# A helical minibinder against a DUF1289 protein

The starting design is a 93-residue minibinder that lays two helices against a DUF1289 domain-containing protein from unclassified Gammaproteobacteria. The structures and binding effects described here are model predictions, and experiments might show something different.

Target sequence: MSVLSPCISVCLHDPATDYCYGCGRTRAEIQTWKSPQTDQEWKTKNLEEIKARLSGFQHEAFERSYAYKKKHGVSPIKELKLKGEYK

Starting design: SDEEDRDIILETMILMIKAIARRVERLIAEIEAAGDDVSESIRALRRLLEVLEDFYEILRKYSDSPEAREIRKDIRKLIDKARKALRRYSDDD

Structure prediction before any mutation:
Amino acid sequence: MSVLSPCISVCLHDPATDYCYGCGRTRAEIQTWKSPQTDQEWKTKNLEEIKARLSGFQHEAFERSYAYKKKHGVSPIKELKLKGEYK
Amino acid sequence: SDEEDRDIILETMILMIKAIARRVERLIAEIEAAGDDVSESIRALRRLLEVLEDFYEILRKYSDSPEAREIRKDIRKLIDKARKALRRYSDDD
């Protein structure tokens, strides 16, 4: 089973932690996700790590976004960006 | 349904706005309090303000409910507060 990328189209990082404000990954982790050599077990473990980094509104936003992405193929924020260009 | 999807998208955006707003408040406080280690905080704040401007425009286009209007007002107020904090740190060298 392939693990869906946790990217939810925020793409901005905290200067102190390097965690993405959307998905919680560091820039290095994002590169690891992009590598074709990275196995699915590592991705599953990393998903658990990033969920542990997220709290409060950020955690809720990520969980909703990821569930939506599983269903629709794109994150809610990505979908708004795509739709917003023609409105 | 499309209506349920629109509601989920809007609610998710509102949650993200709240998360980003909390981070912006913390960055403002760091910038106002810190001496010699604020350059990364300034860059992060400026990038997050761009995101808040984007969310403001998305809300304006997609909803004019009382909740959406209140959130847009809160976003504008926070952007103004952040810009005031940033005035000491000119982006032009």

The binder's first helix makes most of the contacts. Its I8 and I9 rest on target Y68, with I9 also reaching P76, E79 and L80, while its L15 lies against target E60, A61 and R64. Binder E11 and R23 form salt bridges with target R64 and D14, respectively. The second helix runs from a target loop carrying L12, P15 and Y21 to the helical residues I77 and L80.

Each mutant is compared with the parent, meaning the best design so far. All mutations are in the binder.

## Around target Y68 and I77

D5S, near the beginning of the first helix, is predicted to diminish binding. The aspartate only grazes target Y68 and H72, whereas the serine hydrogen-bonds to Y68 and E79. However, the binder shifts, and its I9 and R47 lose their packing on target Y68 and L12, respectively. The new bonds may not make up for that rearrangement. The mutation is dropped.

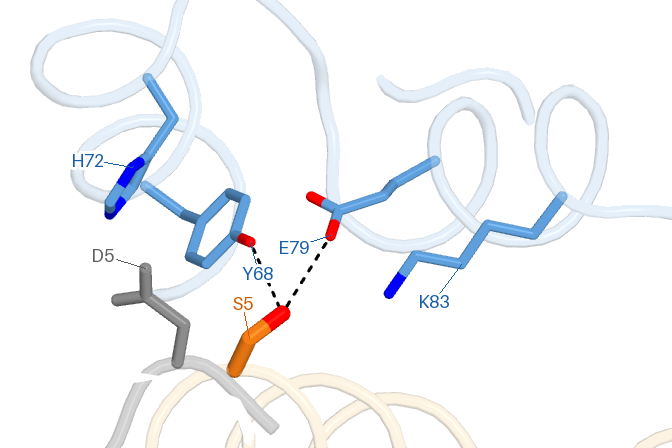
D5S beside target Y68, H72, E79 and K83, with the old side chain in gray, the new one in orange and target residues in blue. In every panel, a dashed line is a polar contact in that particular model; the text follows the consensus of the predictions, so the two can differ.

F55W, in the second helix, is predicted to be neutral. Both aromatic rings pack on target I77, while binder M16 trades its contact with I77 for one with A61. The larger ring fits but finds no additional partner, and the phenylalanine stays.

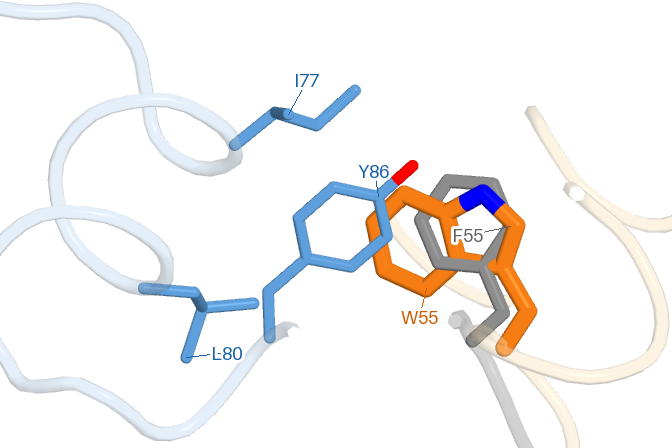
F55W with target I77, L80 and Y86.

I8E is predicted to boost binding greatly. The isoleucine in the first helix packs on target Y68; the glutamate keeps that contact and adds a salt bridge to R64. Binder E11 and T12 also gain packing on target R64 and S65, respectively. Glutamate probably suits this spot because its methylene groups can lie against a ring while its carboxylate reaches a positive charge. This mutant becomes the parent.

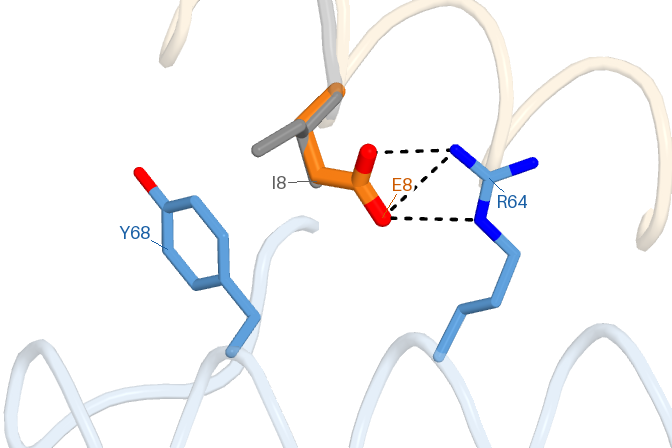
I8E with target R64 and Y68.

## The two ends of the interface

The second-helix pair L48F+Y62V is predicted to be advantageous. Where the leucine packs on target Y21, the phenylalanine covers both Y21 and L12. At position 62, the tyrosine's packing on target L80 gives way to a glancing contact between valine and E85. Binder A19 also gains contact with target Y21. Fuller coverage of the hydrophobic loop residues is a plausible explanation, although neither mutation is tested alone. Both are carried forward.

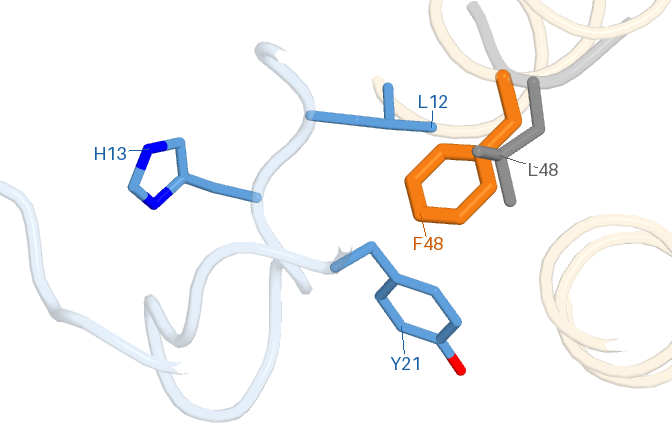
L48F with target L12, H13 and Y21.

For D5S+R22L, both in the first helix, the prediction is essentially no change. In this parent, D5 packs on target Y68 and hydrogen-bonds to H72, and serine only brushes them. Leucine at 22 packs on target F57, as the arginine does. D5S is damaging on its own in the starting design, so either the new background or R22L may soften its effect. Neither is kept.

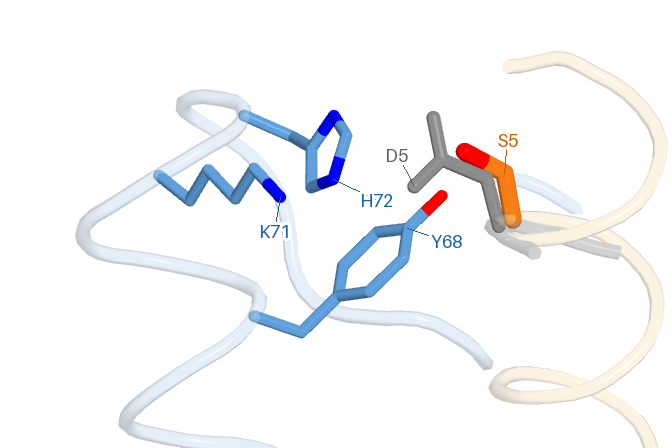
D5S with target Y68, K71 and H72.

I9R is predicted to be beneficial. The arginine preserves the isoleucine's packing on target Y68, P76, E79 and L80, and adds a hydrogen bond to Y68 and a salt bridge to E79. Elsewhere, binder M16 gains target Y21 and binder I58 gains K81. As at position 8, the likely advantage is a side chain whose stem does the packing while its charged tip finds a complementary partner. The mutant becomes the new parent.

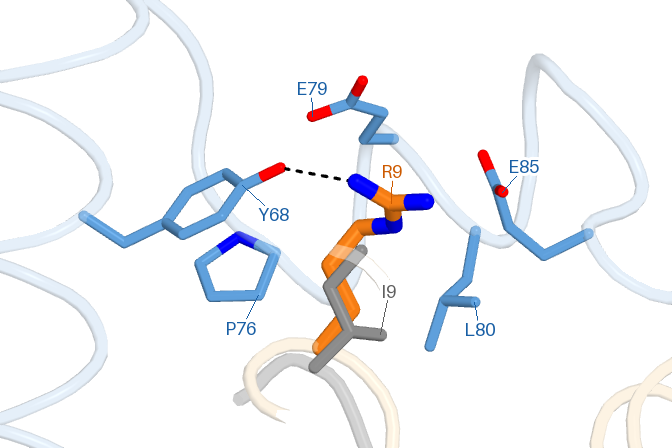
I9R with target Y68, P76, E79, L80 and E85.

## Along the first helix and across to target P15

L15K+K61F is predicted to be deleterious. Binder L15 sits against target F57, E60, A61 and R64. Lysine forms a salt bridge with E60 and still packs on R64, but loses F57 and A61. In the second helix, phenylalanine at 61 reaches target G84 and K87, where the lysine has no stable contact. The lost hydrophobic packing at 15 may outweigh these gains, though the pair does not separate the two effects. The parent is retained.

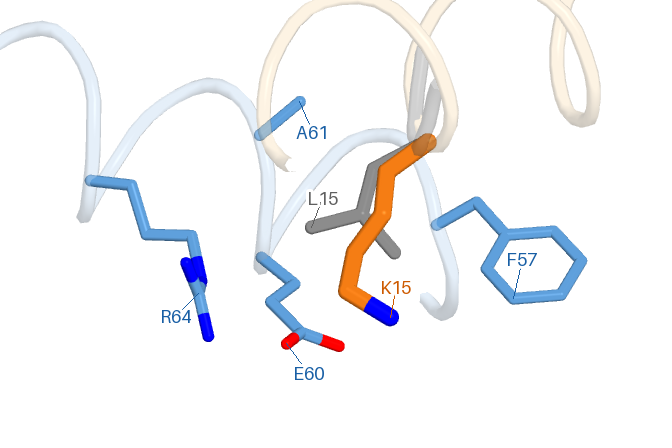
L15K with target F57, E60, A61 and R64.

D5N+L27V is predicted to be severely damaging. Asparagine gives up the aspartate's hydrogen bond to target H72 and only skims H72 and Y68. At the other end of the first helix, valine packs on target P15, which the leucine hardly reaches. Binder M16 and A19 both lose target Y21, which could contribute to the decline. So could valine's weaker tendency to form a helix, but the cost cannot be assigned to either mutation. Both are discarded.

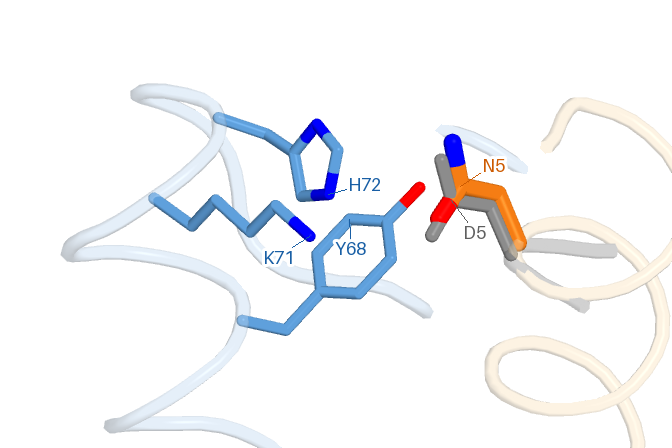
D5N with target Y68, K71 and H72.

E11R is predicted to be tolerated, with no real gain. The glutamate's salt bridge to target R64 is replaced by packing between the two arginines, and binder L15 loses its contact with R64. The bridge from position 11 thus appears dispensable, perhaps because binder E8 also pairs with R64. E11 remains.

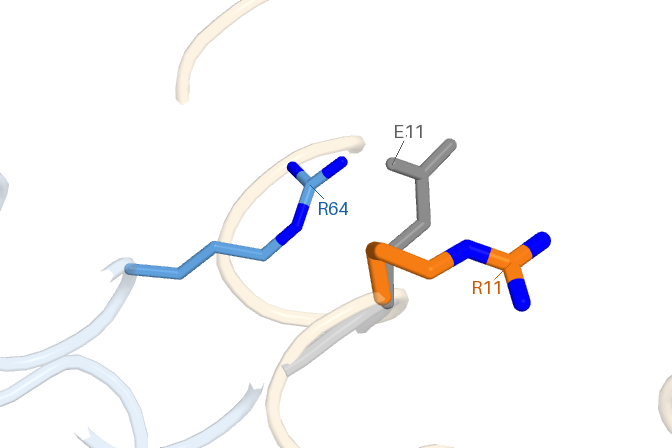
E11R with target R64.

E11R+E40R likewise leaves predicted binding about the same. Position 11 again exchanges its salt bridge for packing on target R64, and binder L15 again loses that residue. In the second helix, arginine at 40 packs on target P15, which the glutamate only grazes, while binder F48 gains target H13. These extra contacts bring no evident benefit, and the pair is not adopted.

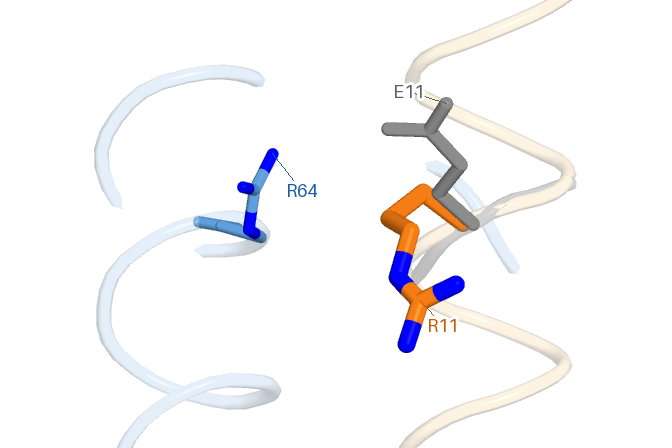
E11R, from the double mutant, with target R64.

Alone, E40R is predicted to be neutral. The longer side chain again turns a faint contact with target P15 into packing. This suggests that the double mutant hides no large opposing effects, and that extra coverage of the proline from here is worth little. The parent is unchanged.

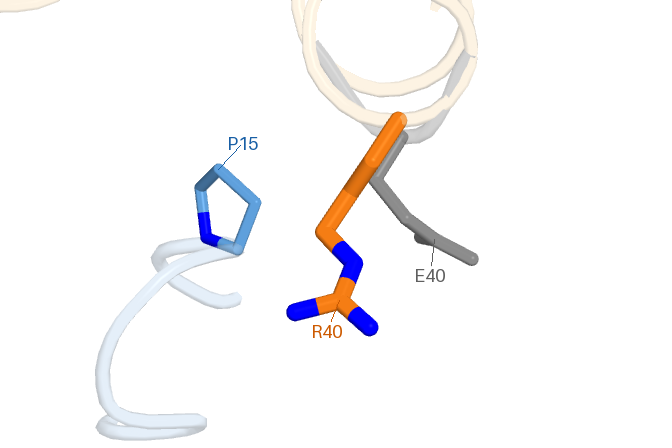
E40R with target P15.

## The second helix against target L12 and L80

V51T+I58L is predicted to have little effect on binding. Threonine resembles valine in shape and packs on target L12 in the same way, despite its hydroxyl group. Leucine at 58 keeps the isoleucine's contact with target K81 and adds L80, and binder F48 gains target H13. Neither mutation is carried forward.

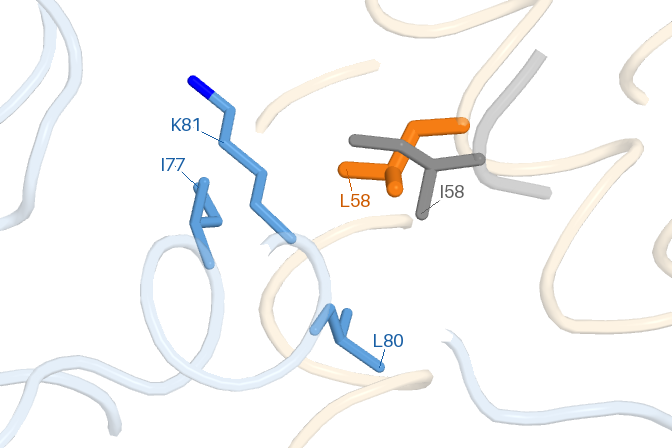
I58L, from the double mutant, with target I77, L80 and K81.

By itself, I58L is also predicted to be neutral. It again extends packing from target K81 to L80, a residue already covered by binder R9 and M13, which may be why the addition matters so little. Comparison with the pair implies that threonine at 51 is tolerated too. I58 stays.

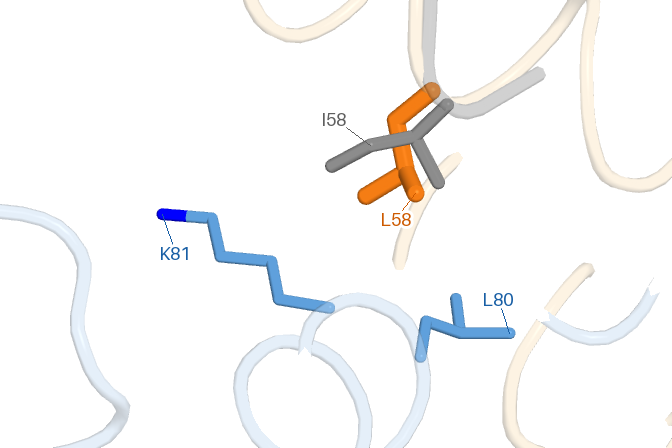
I58L with target L80 and K81.

## The first helix against target F57 and Y21

L15E+R26Y is predicted to diminish binding sharply. Glutamate at 15 still packs on target F57, E60 and R64 and forms a salt bridge with R64, but it loses A61 and brings a negative charge close to E60. Tyrosine at 26 loses the arginine's hydrogen bond to target Y21 and finds no lasting replacement. Binder A19 also comes away from Y21.

Both charged replacements for L15 gain a salt bridge, lose target A61 and belong to mutants predicted to bind less well. This suggests that the site prefers a nonpolar side chain, although each comes with a second mutation that could be responsible. The parent keeps L15 and R26.

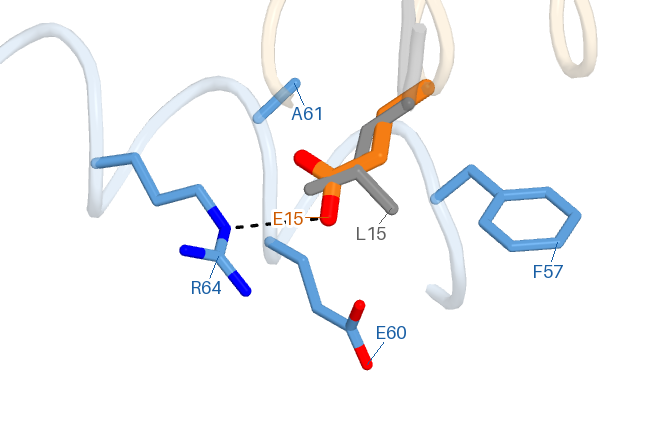
L15E with target F57, E60, A61 and R64.

## The binder's periphery

R60E, in the second helix, is predicted to be neutral. Neither side chain makes a sustained contact with the target, so the reversed charge has no direct partner to attract or repel. The mutation is not kept.

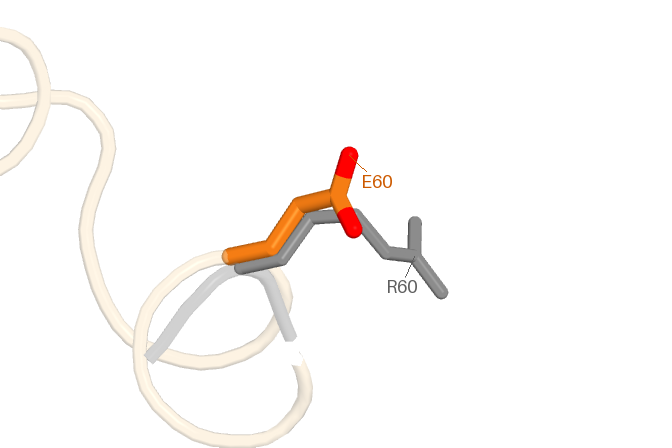
R60E, with no target residue near enough to be drawn.

K77I is predicted to be tolerated without improving binding. This position lies in the binder's third helix, and neither lysine nor isoleucine engages the target. The added hydrophobic group has no target surface to cover, and the lysine stays.

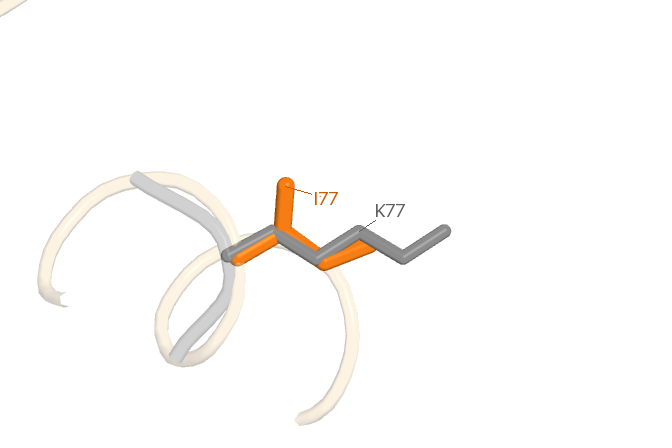
K77I, with no target residue within drawing range.

With K61S, predicted binding is essentially unchanged. The lysine near the end of the second helix has no steady partner on the target in this parent, and the shorter serine finds none either. K61 is retained.

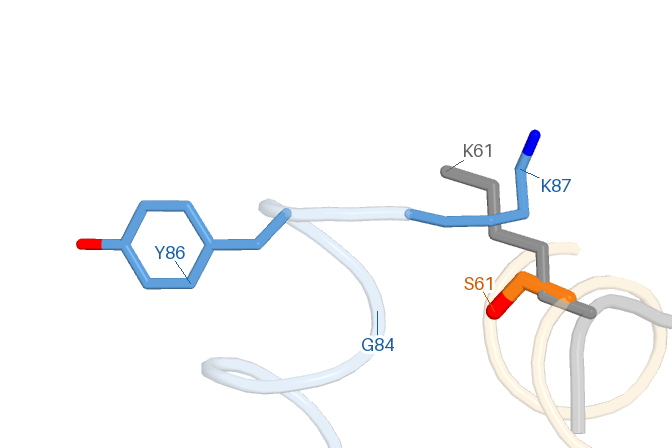
K61S with target G84, Y86 and K87.

D36G+K61S is predicted to be neutral as well. Position 36 lies in a binder loop, where glycine is generally easier to accommodate than in a helix, and neither residue there holds a contact with the target. Serine at 61 now just brushes target G84, to no apparent effect. The parent stands.

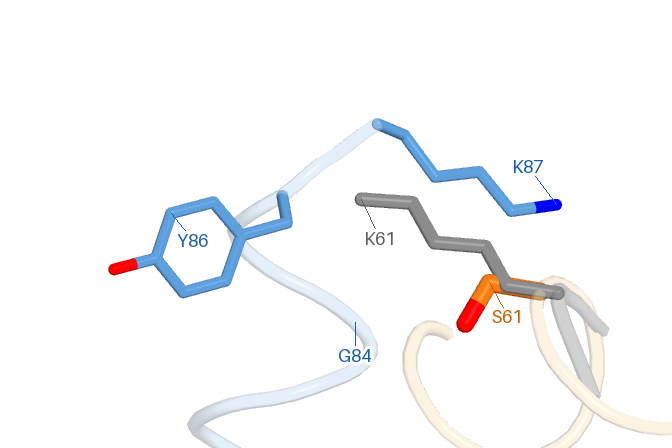
K61S, from the double mutant, with target G84, Y86 and K87.

## The final complex

The best design overall is I8E+I9R+L48F+Y62V. It is predicted to bind far better than the starting design, and its interface is modelled with confidence. In this final model, binder V62 packs on target L80.

Final design: SDEEDRDERLETMILMIKAIARRVERLIAEIEAAGDDVSESIRALRRFLEVLEDFYEILRKVSDSPEAREIRKDIRKLIDKARKALRRYSDDD

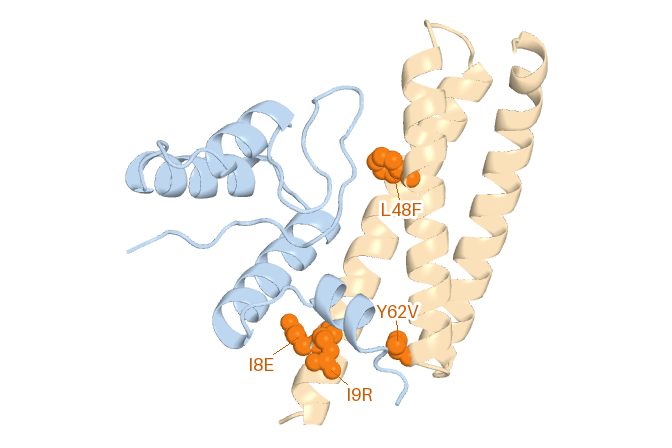
The final complex, with the target in pale blue, the binder in pale orange and the side chains that differ from the start as orange spheres.

## What this target wants from a binder

The predictions favor a first helix that combines packing with complementary charge. The clearest evidence is for glutamate at binder position 8, lying on target Y68 and pairing with R64, and arginine at 9, covering Y68, P76 and L80 and pairing with E79. Each is predicted to help as a single mutation, and each adds polar interactions without giving up packing.

Further along, the favored design is mostly nonpolar. Binder L15 covers target F57 and A61, while M13, M16 and an aromatic residue at 55 surround target I77. Target Y21 meets binder M16, A19, R23, R26 and F48, with R23 also pairing with target D14. The predictions favor phenylalanine at 48, spanning target L12 and Y21, though only as tested alongside V62.

They argue against trading the packing of L15 for a salt bridge, and against disturbing the contacts around target Y21, which are eroded in both of the most damaging mutants. Aspartate remains the safer choice at binder position 5. These cautions rest largely on paired mutations. Binder positions 11, 40, 51 and 58 accept the substitutions tried, as do the peripheral positions 36, 60 and 77 and serine at 61, but none of those changes offers a predicted gain.